# Minibinder mutants against SdhE

The target was FAD assembly factor SdhE from Marinicella.

Target sequence: METANHDRIGYFRWRCRRGMKELDFVLNGFLDQCWNGLNTEDKKLLDELLEEQDMQLWYWMSGQQQPQDPDINALVKQICAAGYHQK

Starting binder sequence: SEEEVRRLELLLEYIRKAVRRVEKGEATSNQMENLITRINFAIIIAIFLIQEVEEDEEMDVKLLIKLNRMLKELKVYLPKVKRILEEFRNQ

Backbone model:
């Protein structure tokens, strides 16, 4: 049941509403650009990433820290690269 | 908000220092990859803040000019670091 909701973009848009407007913008930009290319494993990884606190996401995206998990690290890089294409 | 602008300013200062180290050959490939991610992030934030200022009832033109200058600077750094990293890997 929850897994089916976790496959919908609306669920992820709700999860991407953070306390920092910069993170909101970056994460929603990623969904706008990349949602149609995400497979089930990608969505599980994104769900895992979004469990982190805002300051941890900030440290990873700003390059102050790198995630130890290489899959999470690659996802963070993809998120930051995708937002670059917005107007 | 002023808090958001200050965070971008601090991030840009770090980027400037890191780019100088890259230009001097003092950065590892991992450090250059991390810097590219940081520059990409700063570009997104600059774009966000420019949009926020443009949508404000009382558009702060001085801030808009400042943010556009920061964005332009970041857009110079991104391909420079990418090119240096590519050259480093090709030896």
């Amino acid at each position: 049941m929850e897994t089916a909701n976790h496959d919908r973009i609306g669920y992820f848009r709700w999860r991407c509403r953070r306390g920092m407007k910069e993170l909101d913008f970056v994460l929603n930009g990623f969904l706008d650009q990349c949602w149609n290319g995400l497979n089930t494993e990608d969505k599980k990884l994104l769900d895992e990433l979004l469990e982190e606190q805002d300051m941890q996401l900030w440290y990873w995206m700003s390059g102050q820290q790198q995630p130890q998990d290489p899959d999470i690290n690659a996802l963070v890089k993809q998120i930051c690269a995708a937002g670059y294409h917005q107007k | 908000s002023e808090e958001e602008v200050r965070r971008l300013e601090l991030l840009l200062e770090y980027i400037r220092k890191a780019v100088r180290r890259v230009e001097k050959g003092e950065a590892t490939s991992n450090q250059m990859e991390n810097l590219i991610t940081r520059i990409n992030f700063a570009i997104i934030i600059a774009i966000f803040l420019i949009q926020e200022v443009e949508e404000d009832e009382e558009m702060d033109v001085k801030l808009l000019i400042k943010l556009n200058r920061m964005l332009k600077e970041l857009k110079v750094y991104l391909p420079k670091v990418k090119r240096i990293l590519e050259e480093f890997r090709n030896q």

All structures and binding changes described here were computed from modelled complexes, and none was measured.

## The interface rim

The mutant p.Glu52Ala scored level with the starting design, the initial running best. Glu52, on the binder's second helix, had formed a salt bridge with target Lys21, whereas alanine made no lasting contact. That charge pair appeared dispensable, as solvent-exposed ones often are.

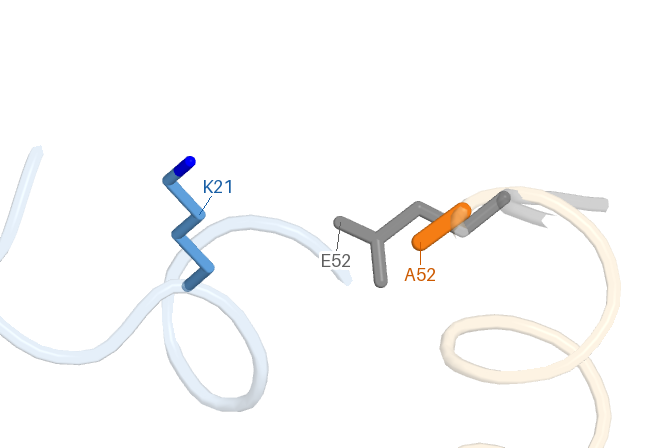
Binder p.Glu52Ala beside target Lys21, with the old side chain gray, the new one orange and target residues blue. In every panel, a dashed line is a polar contact in that particular model; only those that persist from model to model count as bonds in the text.

Predicted binding was about unchanged by p.Leu78Gly, in the third helix. Leucine had rested against target Tyr84, and glycine, having no side chain, gave that up. Binder Glu33, Asn34 and Asn40 also lost contacts with target Lys77, Gly63 and Cys80, respectively, at no evident cost.

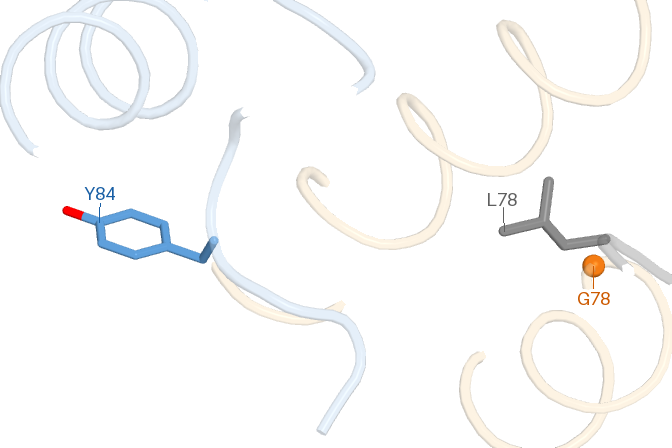
Binder p.Leu78Gly with target Tyr84.

With p.Ile47Tyr, the design scored about the same as the running best. This second-helix position traded target Phe25 and Lys87 for Tyr84, while binder Gln51 left Phe25 and Asn34 lost its hydrogen bond to the target's Gly63 backbone. There seemed to be room for a ring, but no reward for one.

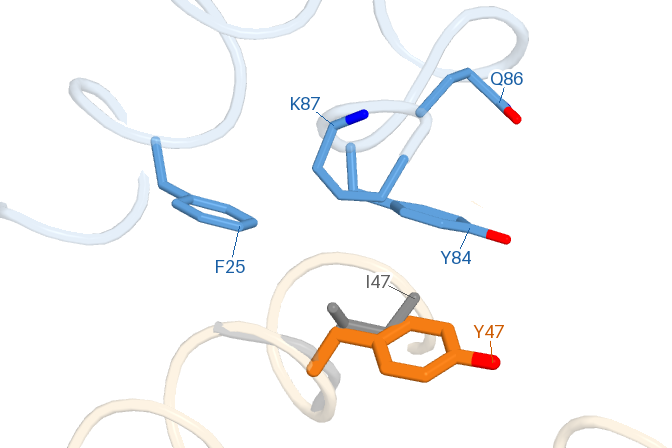
Binder p.Ile47Tyr among target Phe25, Tyr84, Gln86 and Lys87.

## The second helix and its surroundings

A mutant combining p.Glu4His, p.Ile44Thr and p.Phe48Ile scored far below the running best. First-helix Glu4 had touched target Glu22 despite their like charges. Ile44 had lain against target Phe25, Val26, Cys80 and Gly83, and Phe48 against Lys21, Glu22 and Phe25. The mutant could not be placed reliably on the target. Reduced hydrophobic packing was a plausible cause, though no single mutation could be blamed.

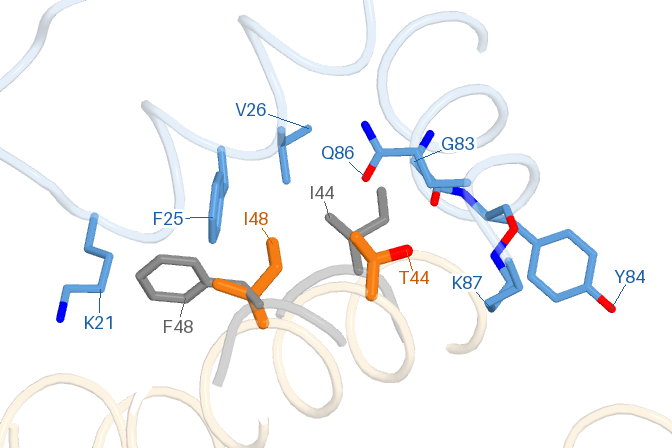
Binder p.Ile44Thr and p.Phe48Ile near target Lys21, Phe25, Val26, Gly83 and Tyr84.

The mutation p.Asn30Gly made little difference to predicted binding. It removed a hydrogen bond from the start of the second helix to Gln66, in a target loop, while binder Ile44 picked up target Tyr84. The bond was apparently not essential.

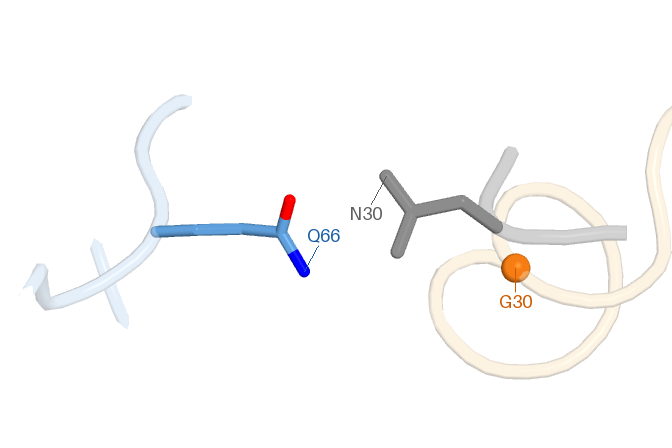
Binder p.Asn30Gly next to target Gln66.

The mutant p.Ile45Val scored on a par with the running best. Isoleucine had touched target Glu22 and Trp58, and the shorter valine reached only Glu22. Binder Asn34 again lost its bond to the target's Gly63 backbone. Trimming position 45 while keeping it branched and hydrophobic seemed tolerable.

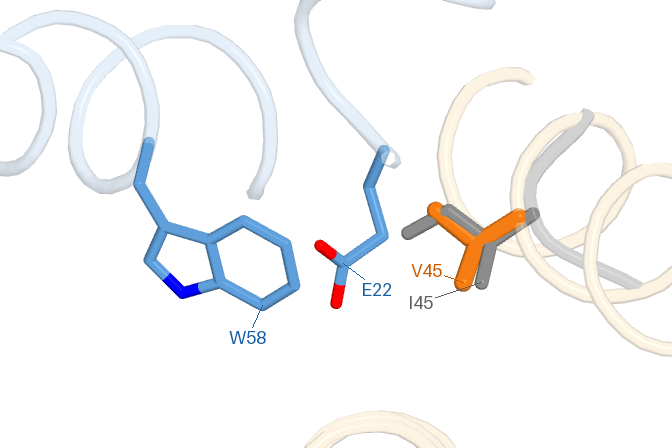
Binder p.Ile45Val with target Glu22 and Trp58.

Introducing p.Phe48Arg was predicted to impair binding severely. The phenylalanine ring had covered target Lys21, Glu22 and Phe25, and with arginine no dependable binding arrangement emerged. A flexible, charged side chain was probably a poor substitute for a flat nonpolar face, even with Glu22 nearby as a possible partner.

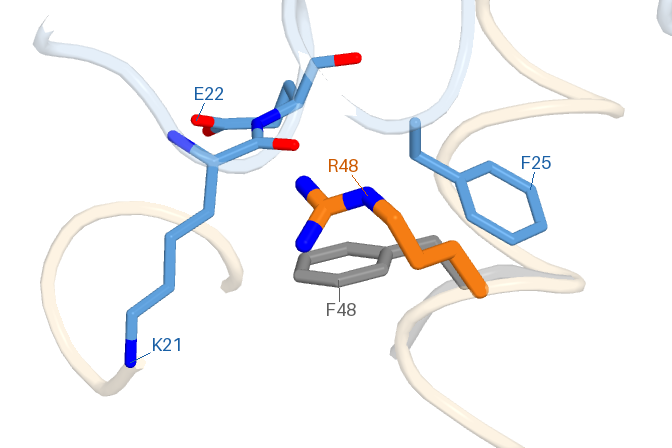
Binder p.Phe48Arg, laid onto the earlier design's pose, by target Lys21, Glu22 and Phe25.

The mutation p.Ile44Leu was predicted to improve binding, and this mutant became the running best. Leucine kept target Val26, Cys80 and Gly83 but no longer touched Phe25, so added contacts did not explain the gain. Leucine is the same size as isoleucine but branches farther from the backbone, which may have suited both this hollow and the binder's helix.

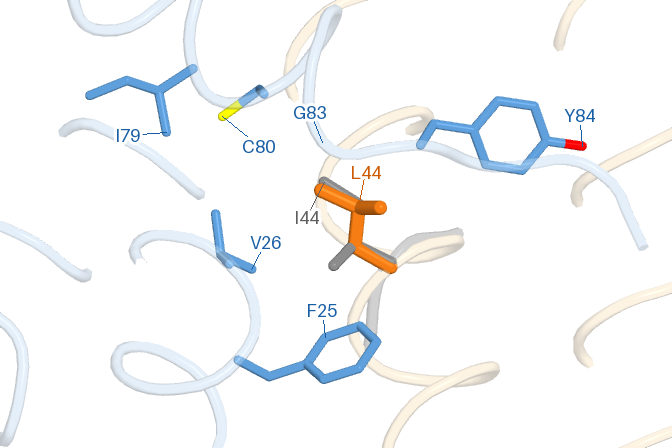
Binder p.Ile44Leu among target Phe25, Val26, Ile79, Cys80, Gly83 and Tyr84.

## The Trp58 patch and the Gly63 loop

The mutant p.Arg7His scored below the running best. From the first helix, arginine had lain along target Met20 and Trp58 and formed a salt bridge with Glu22. Histidine, shorter and mostly uncharged, held none of these, which probably accounted for the drop. Binder Asn40 gained target Ala81, but Arg38 lost its packing against Ser62 and Phe41 lost Val26.

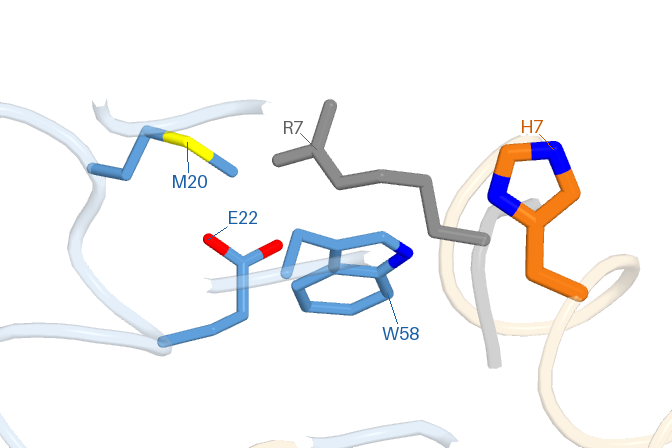
Binder p.Arg7His near target Met20, Glu22 and Trp58.

Predicted binding barely moved with p.Asn34Tyr, and the mutation was not kept. In the running best, this second-helix asparagine had hydrogen-bonded to target Gln66 and the Gly63 backbone. Tyrosine leaned on Gln66 instead, and that packing may have offset the lost bonds.

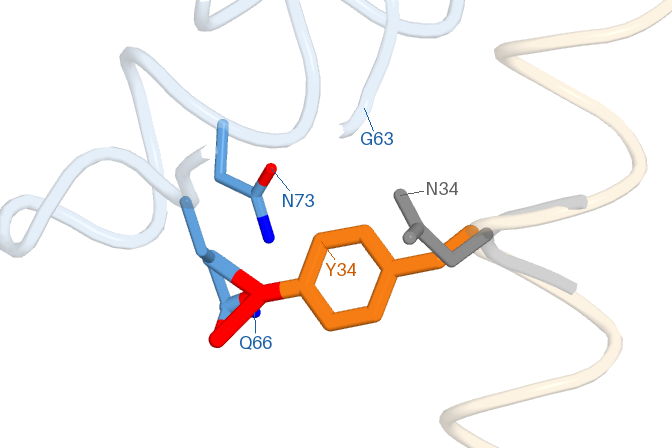
Binder p.Asn34Tyr with target Gly63, Gln66 and Asn73.

The design carrying p.Arg7Ile scored far below the running best. Arginine's contacts with target Met20, Glu22 and Trp58 gave way to an unreliable model of the complex. Together with the histidine result, this suggested that position 7 needed reach and positive charge, and that hydrophobicity alone would not do.

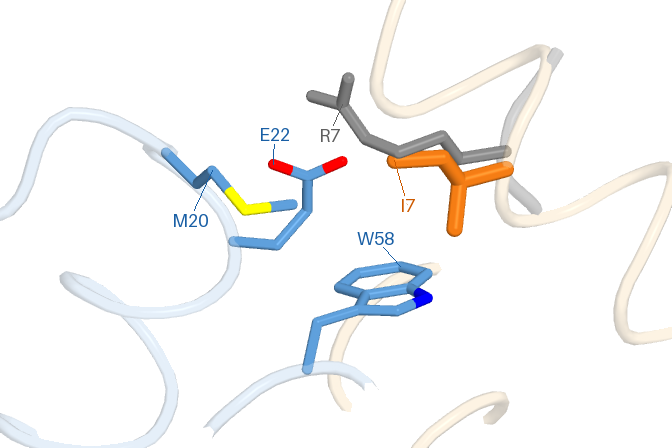
Binder p.Arg7Ile, laid onto the earlier design's pose, near target Met20, Glu22 and Trp58.

## The hydrophobic centre

The mutation p.Leu44Phe was predicted to impair binding greatly. Leucine had fitted against target Val26, Cys80 and Gly83, whereas the phenylalanine mutant had no convincing placement. Since isoleucine and leucine were both accommodated, the ring was probably too bulky for the hollow.

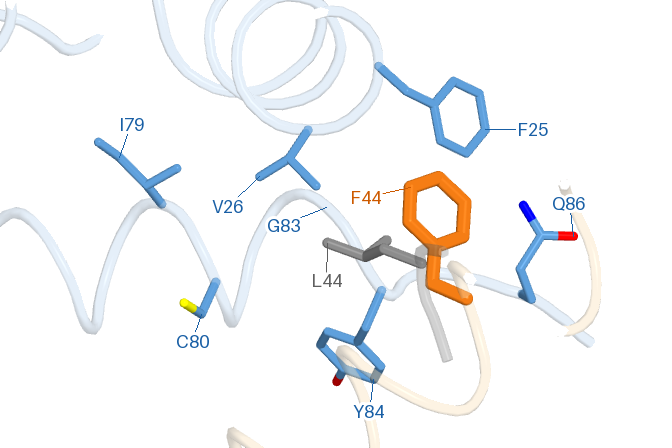
Binder p.Leu44Phe among target Phe25, Val26, Ile79, Cys80, Gly83 and Tyr84.

With p.Phe41Leu, the design scored far below the running best. Phe41 had sat mid-interface, surrounded by target Leu23, Val26, Trp58, Met61, Ser62 and Cys80. With leucine the position of the binder became uncertain. The smaller side chain presumably underfilled this pocket, so neighbouring sites on the same helix face seemed to call for different sizes.

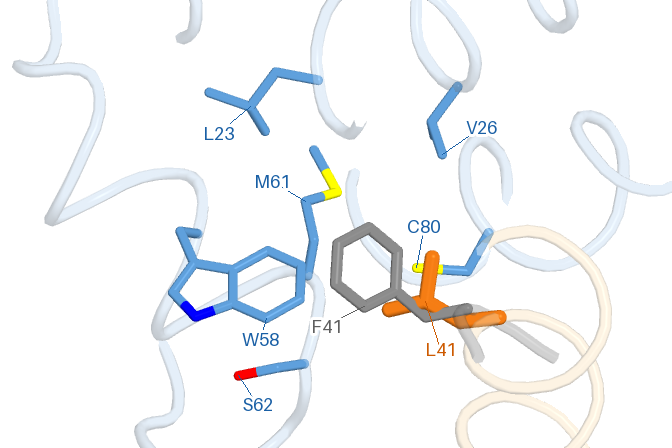
Binder p.Phe41Leu among target Leu23, Val26, Trp58, Met61, Ser62 and Cys80.

A large loss of binding was predicted for p.Phe48Asp. The ring that had covered target Lys21, Glu22 and Phe25 was gone, and no trustworthy complex was obtained. Aspartate might have been repelled by Glu22, but the similar result with arginine pointed to lost nonpolar packing more than to the sign of the charge.

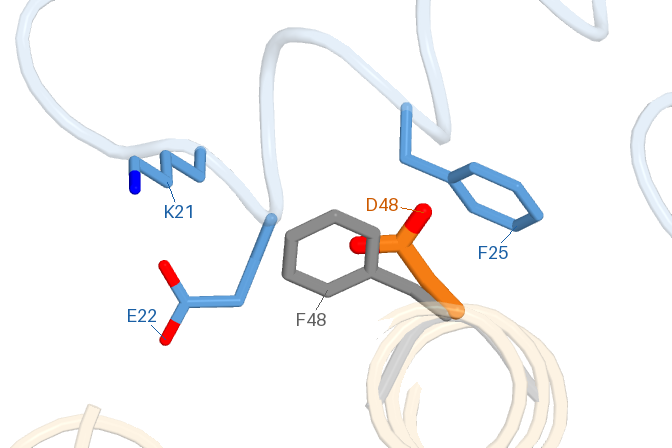
Binder p.Phe48Asp, laid onto the earlier design's pose, by target Lys21, Glu22 and Phe25.

## Along the second helix

The mutant p.Asn34Arg scored above the running best and replaced it, retaining Leu44. Asparagine had bonded to target Gln66 and the Gly63 backbone, while arginine bonded to the backbone of both Gly63 and Gln64. Its long reach and hydrogen-bond donors likely suited the loop's exposed carbonyls in a way that asparagine and tyrosine had not.

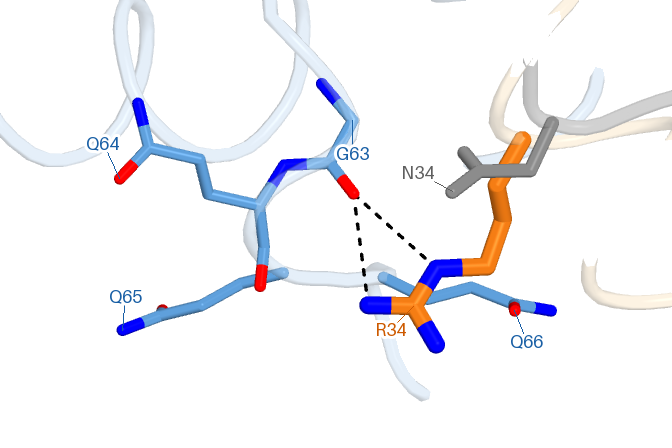
Binder p.Asn34Arg along target Gly63, Gln64, Gln65 and Gln66.

The mutation p.Gln51Ile was predicted to impair binding. In the running best, glutamine had only grazed target Phe25, and isoleucine packed against it. The contacts did not explain the decline, since such a nonpolar pairing would usually be expected to help.

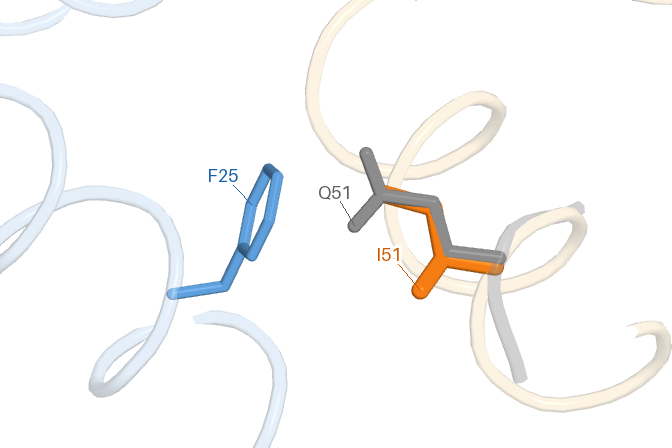
Binder p.Gln51Ile beside target Phe25.

The mutant p.Ile45Tyr scored far below the running best. Isoleucine had nestled against target Glu22 and Trp58, but with tyrosine the binder could not be positioned with any certainty. Given the earlier tolerance of valine, the likely problem was too much bulk.

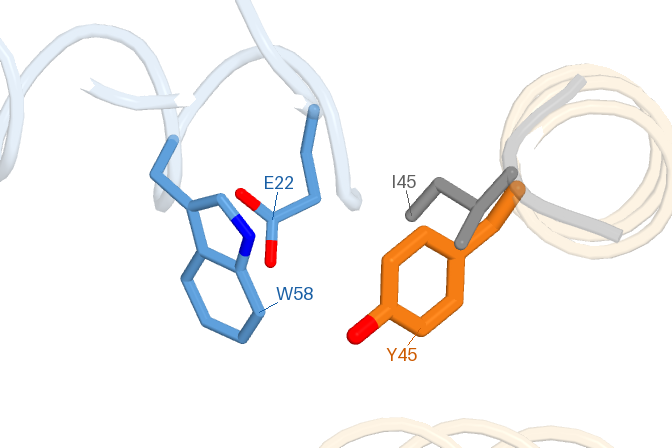
Binder p.Ile45Tyr with target Glu22 and Trp58.

Together, p.Arg38Ala, p.Gln51Ile and p.Lys82Glu were predicted to improve binding greatly, and all were carried into the new running best. Alanine at position 38 still touched target Ser62 but lacked arginine's hydrogen bond to its backbone. Ile51 again packed against target Phe25, and third-helix position 82 had no persistent target contact before or after. New packing appeared between binder Leu11 and target Ser62, binder Tyr14 and target Gln64, and binder Arg34 and target Gly63.

Removing a long side chain may have let the binder settle closer to the loop, but neither p.Arg38Ala nor p.Lys82Glu was tested separately. Because p.Gln51Ile alone had scored below the same running best, the gain depended on at least one of its companions.

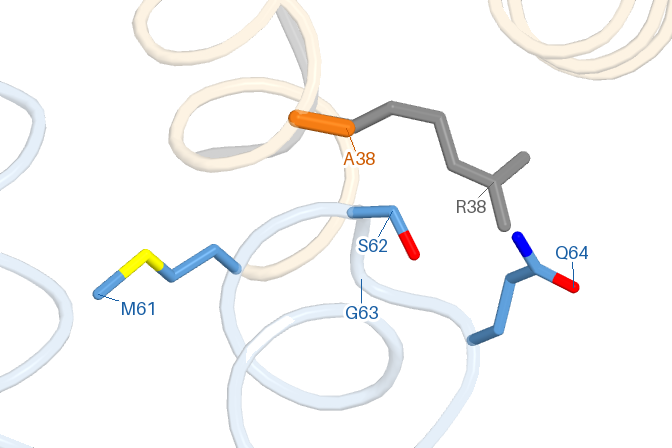
Binder p.Arg38Ala facing target Met61, Ser62, Gly63 and Gln64.

The combination of p.Arg7Asn, p.Ala38Val and p.Ile45Arg scored far below the running best. Asn7 kept none of arginine's contacts with target Met20, Glu22 and Trp58, and Val38 touched Gly63 instead of Ser62. Arg45 retained packing with target Glu22 and Trp58 and added a salt bridge to Glu22.

The binder shifted, its Thr37, Asn40 and Phe41 gaining target Gly63, Tyr84 and Glu22, respectively, while its Glu4 left Glu22 and Leu11 left Ser62. The result fitted the earlier sensitivity of position 7, although the mutations' effects could not be separated.

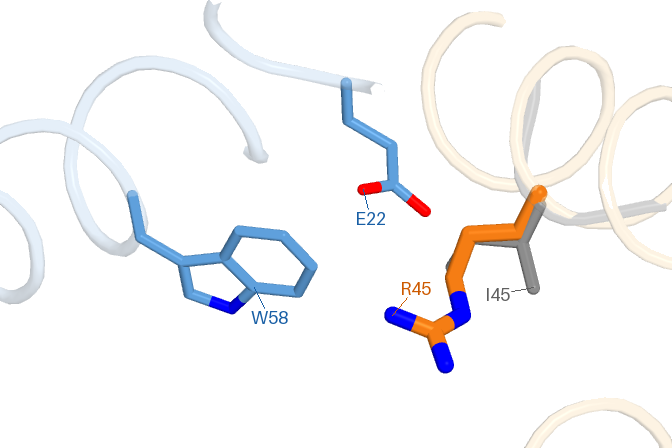
Binder p.Ile45Arg with target Glu22 and Trp58, the old binder laid onto the new pose.

## The complex as a whole

The best design overall carried p.Asn34Arg, p.Arg38Ala, p.Ile44Leu, p.Gln51Ile and p.Lys82Glu. It scored far above the starting design, and its interface was predicted with confidence.

Final binder sequence: SEEEVRRLELLLEYIRKAVRRVEKGEATSNQMERLITAINFAILIAIFLIIEVEEDEEMDVKLLIKLNRMLKELKVYLPKVERILEEFRNQ

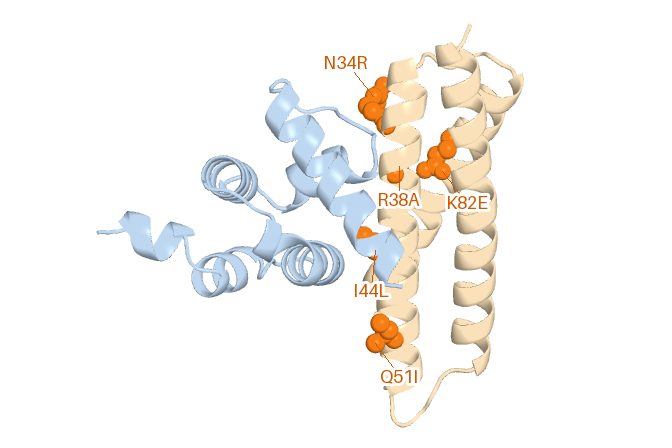
The final complex, with the target pale blue, the binder pale orange and side chains differing from the start as orange spheres.

The predictions favored a binder whose second helix presented closely sized hydrophobic side chains. These were phenylalanine at 41 for the pocket around target Val26, Trp58 and Met61, leucine at 44 against Val26, Cys80 and Gly83, isoleucine or valine at 45 beside Glu22, and phenylalanine at 48 over Lys21, Glu22 and Phe25.

Around that centre, they favored arginine at binder position 7, spanning target Met20, Glu22 and Trp58, and at 34, reaching the backbone of the Gly63 loop. Ala38, Ile51 and Glu82 were supported only as a set. Binder positions 30, 47, 52 and 78 each tolerated the substitution tried, so they appeared to offer more freedom.

The changes to avoid, by these predictions, were shrinking Phe41 to leucine, crowding positions 44 or 45 with an aromatic ring, putting either charge at 48, and replacing Arg7 with a shorter, uncharged side chain.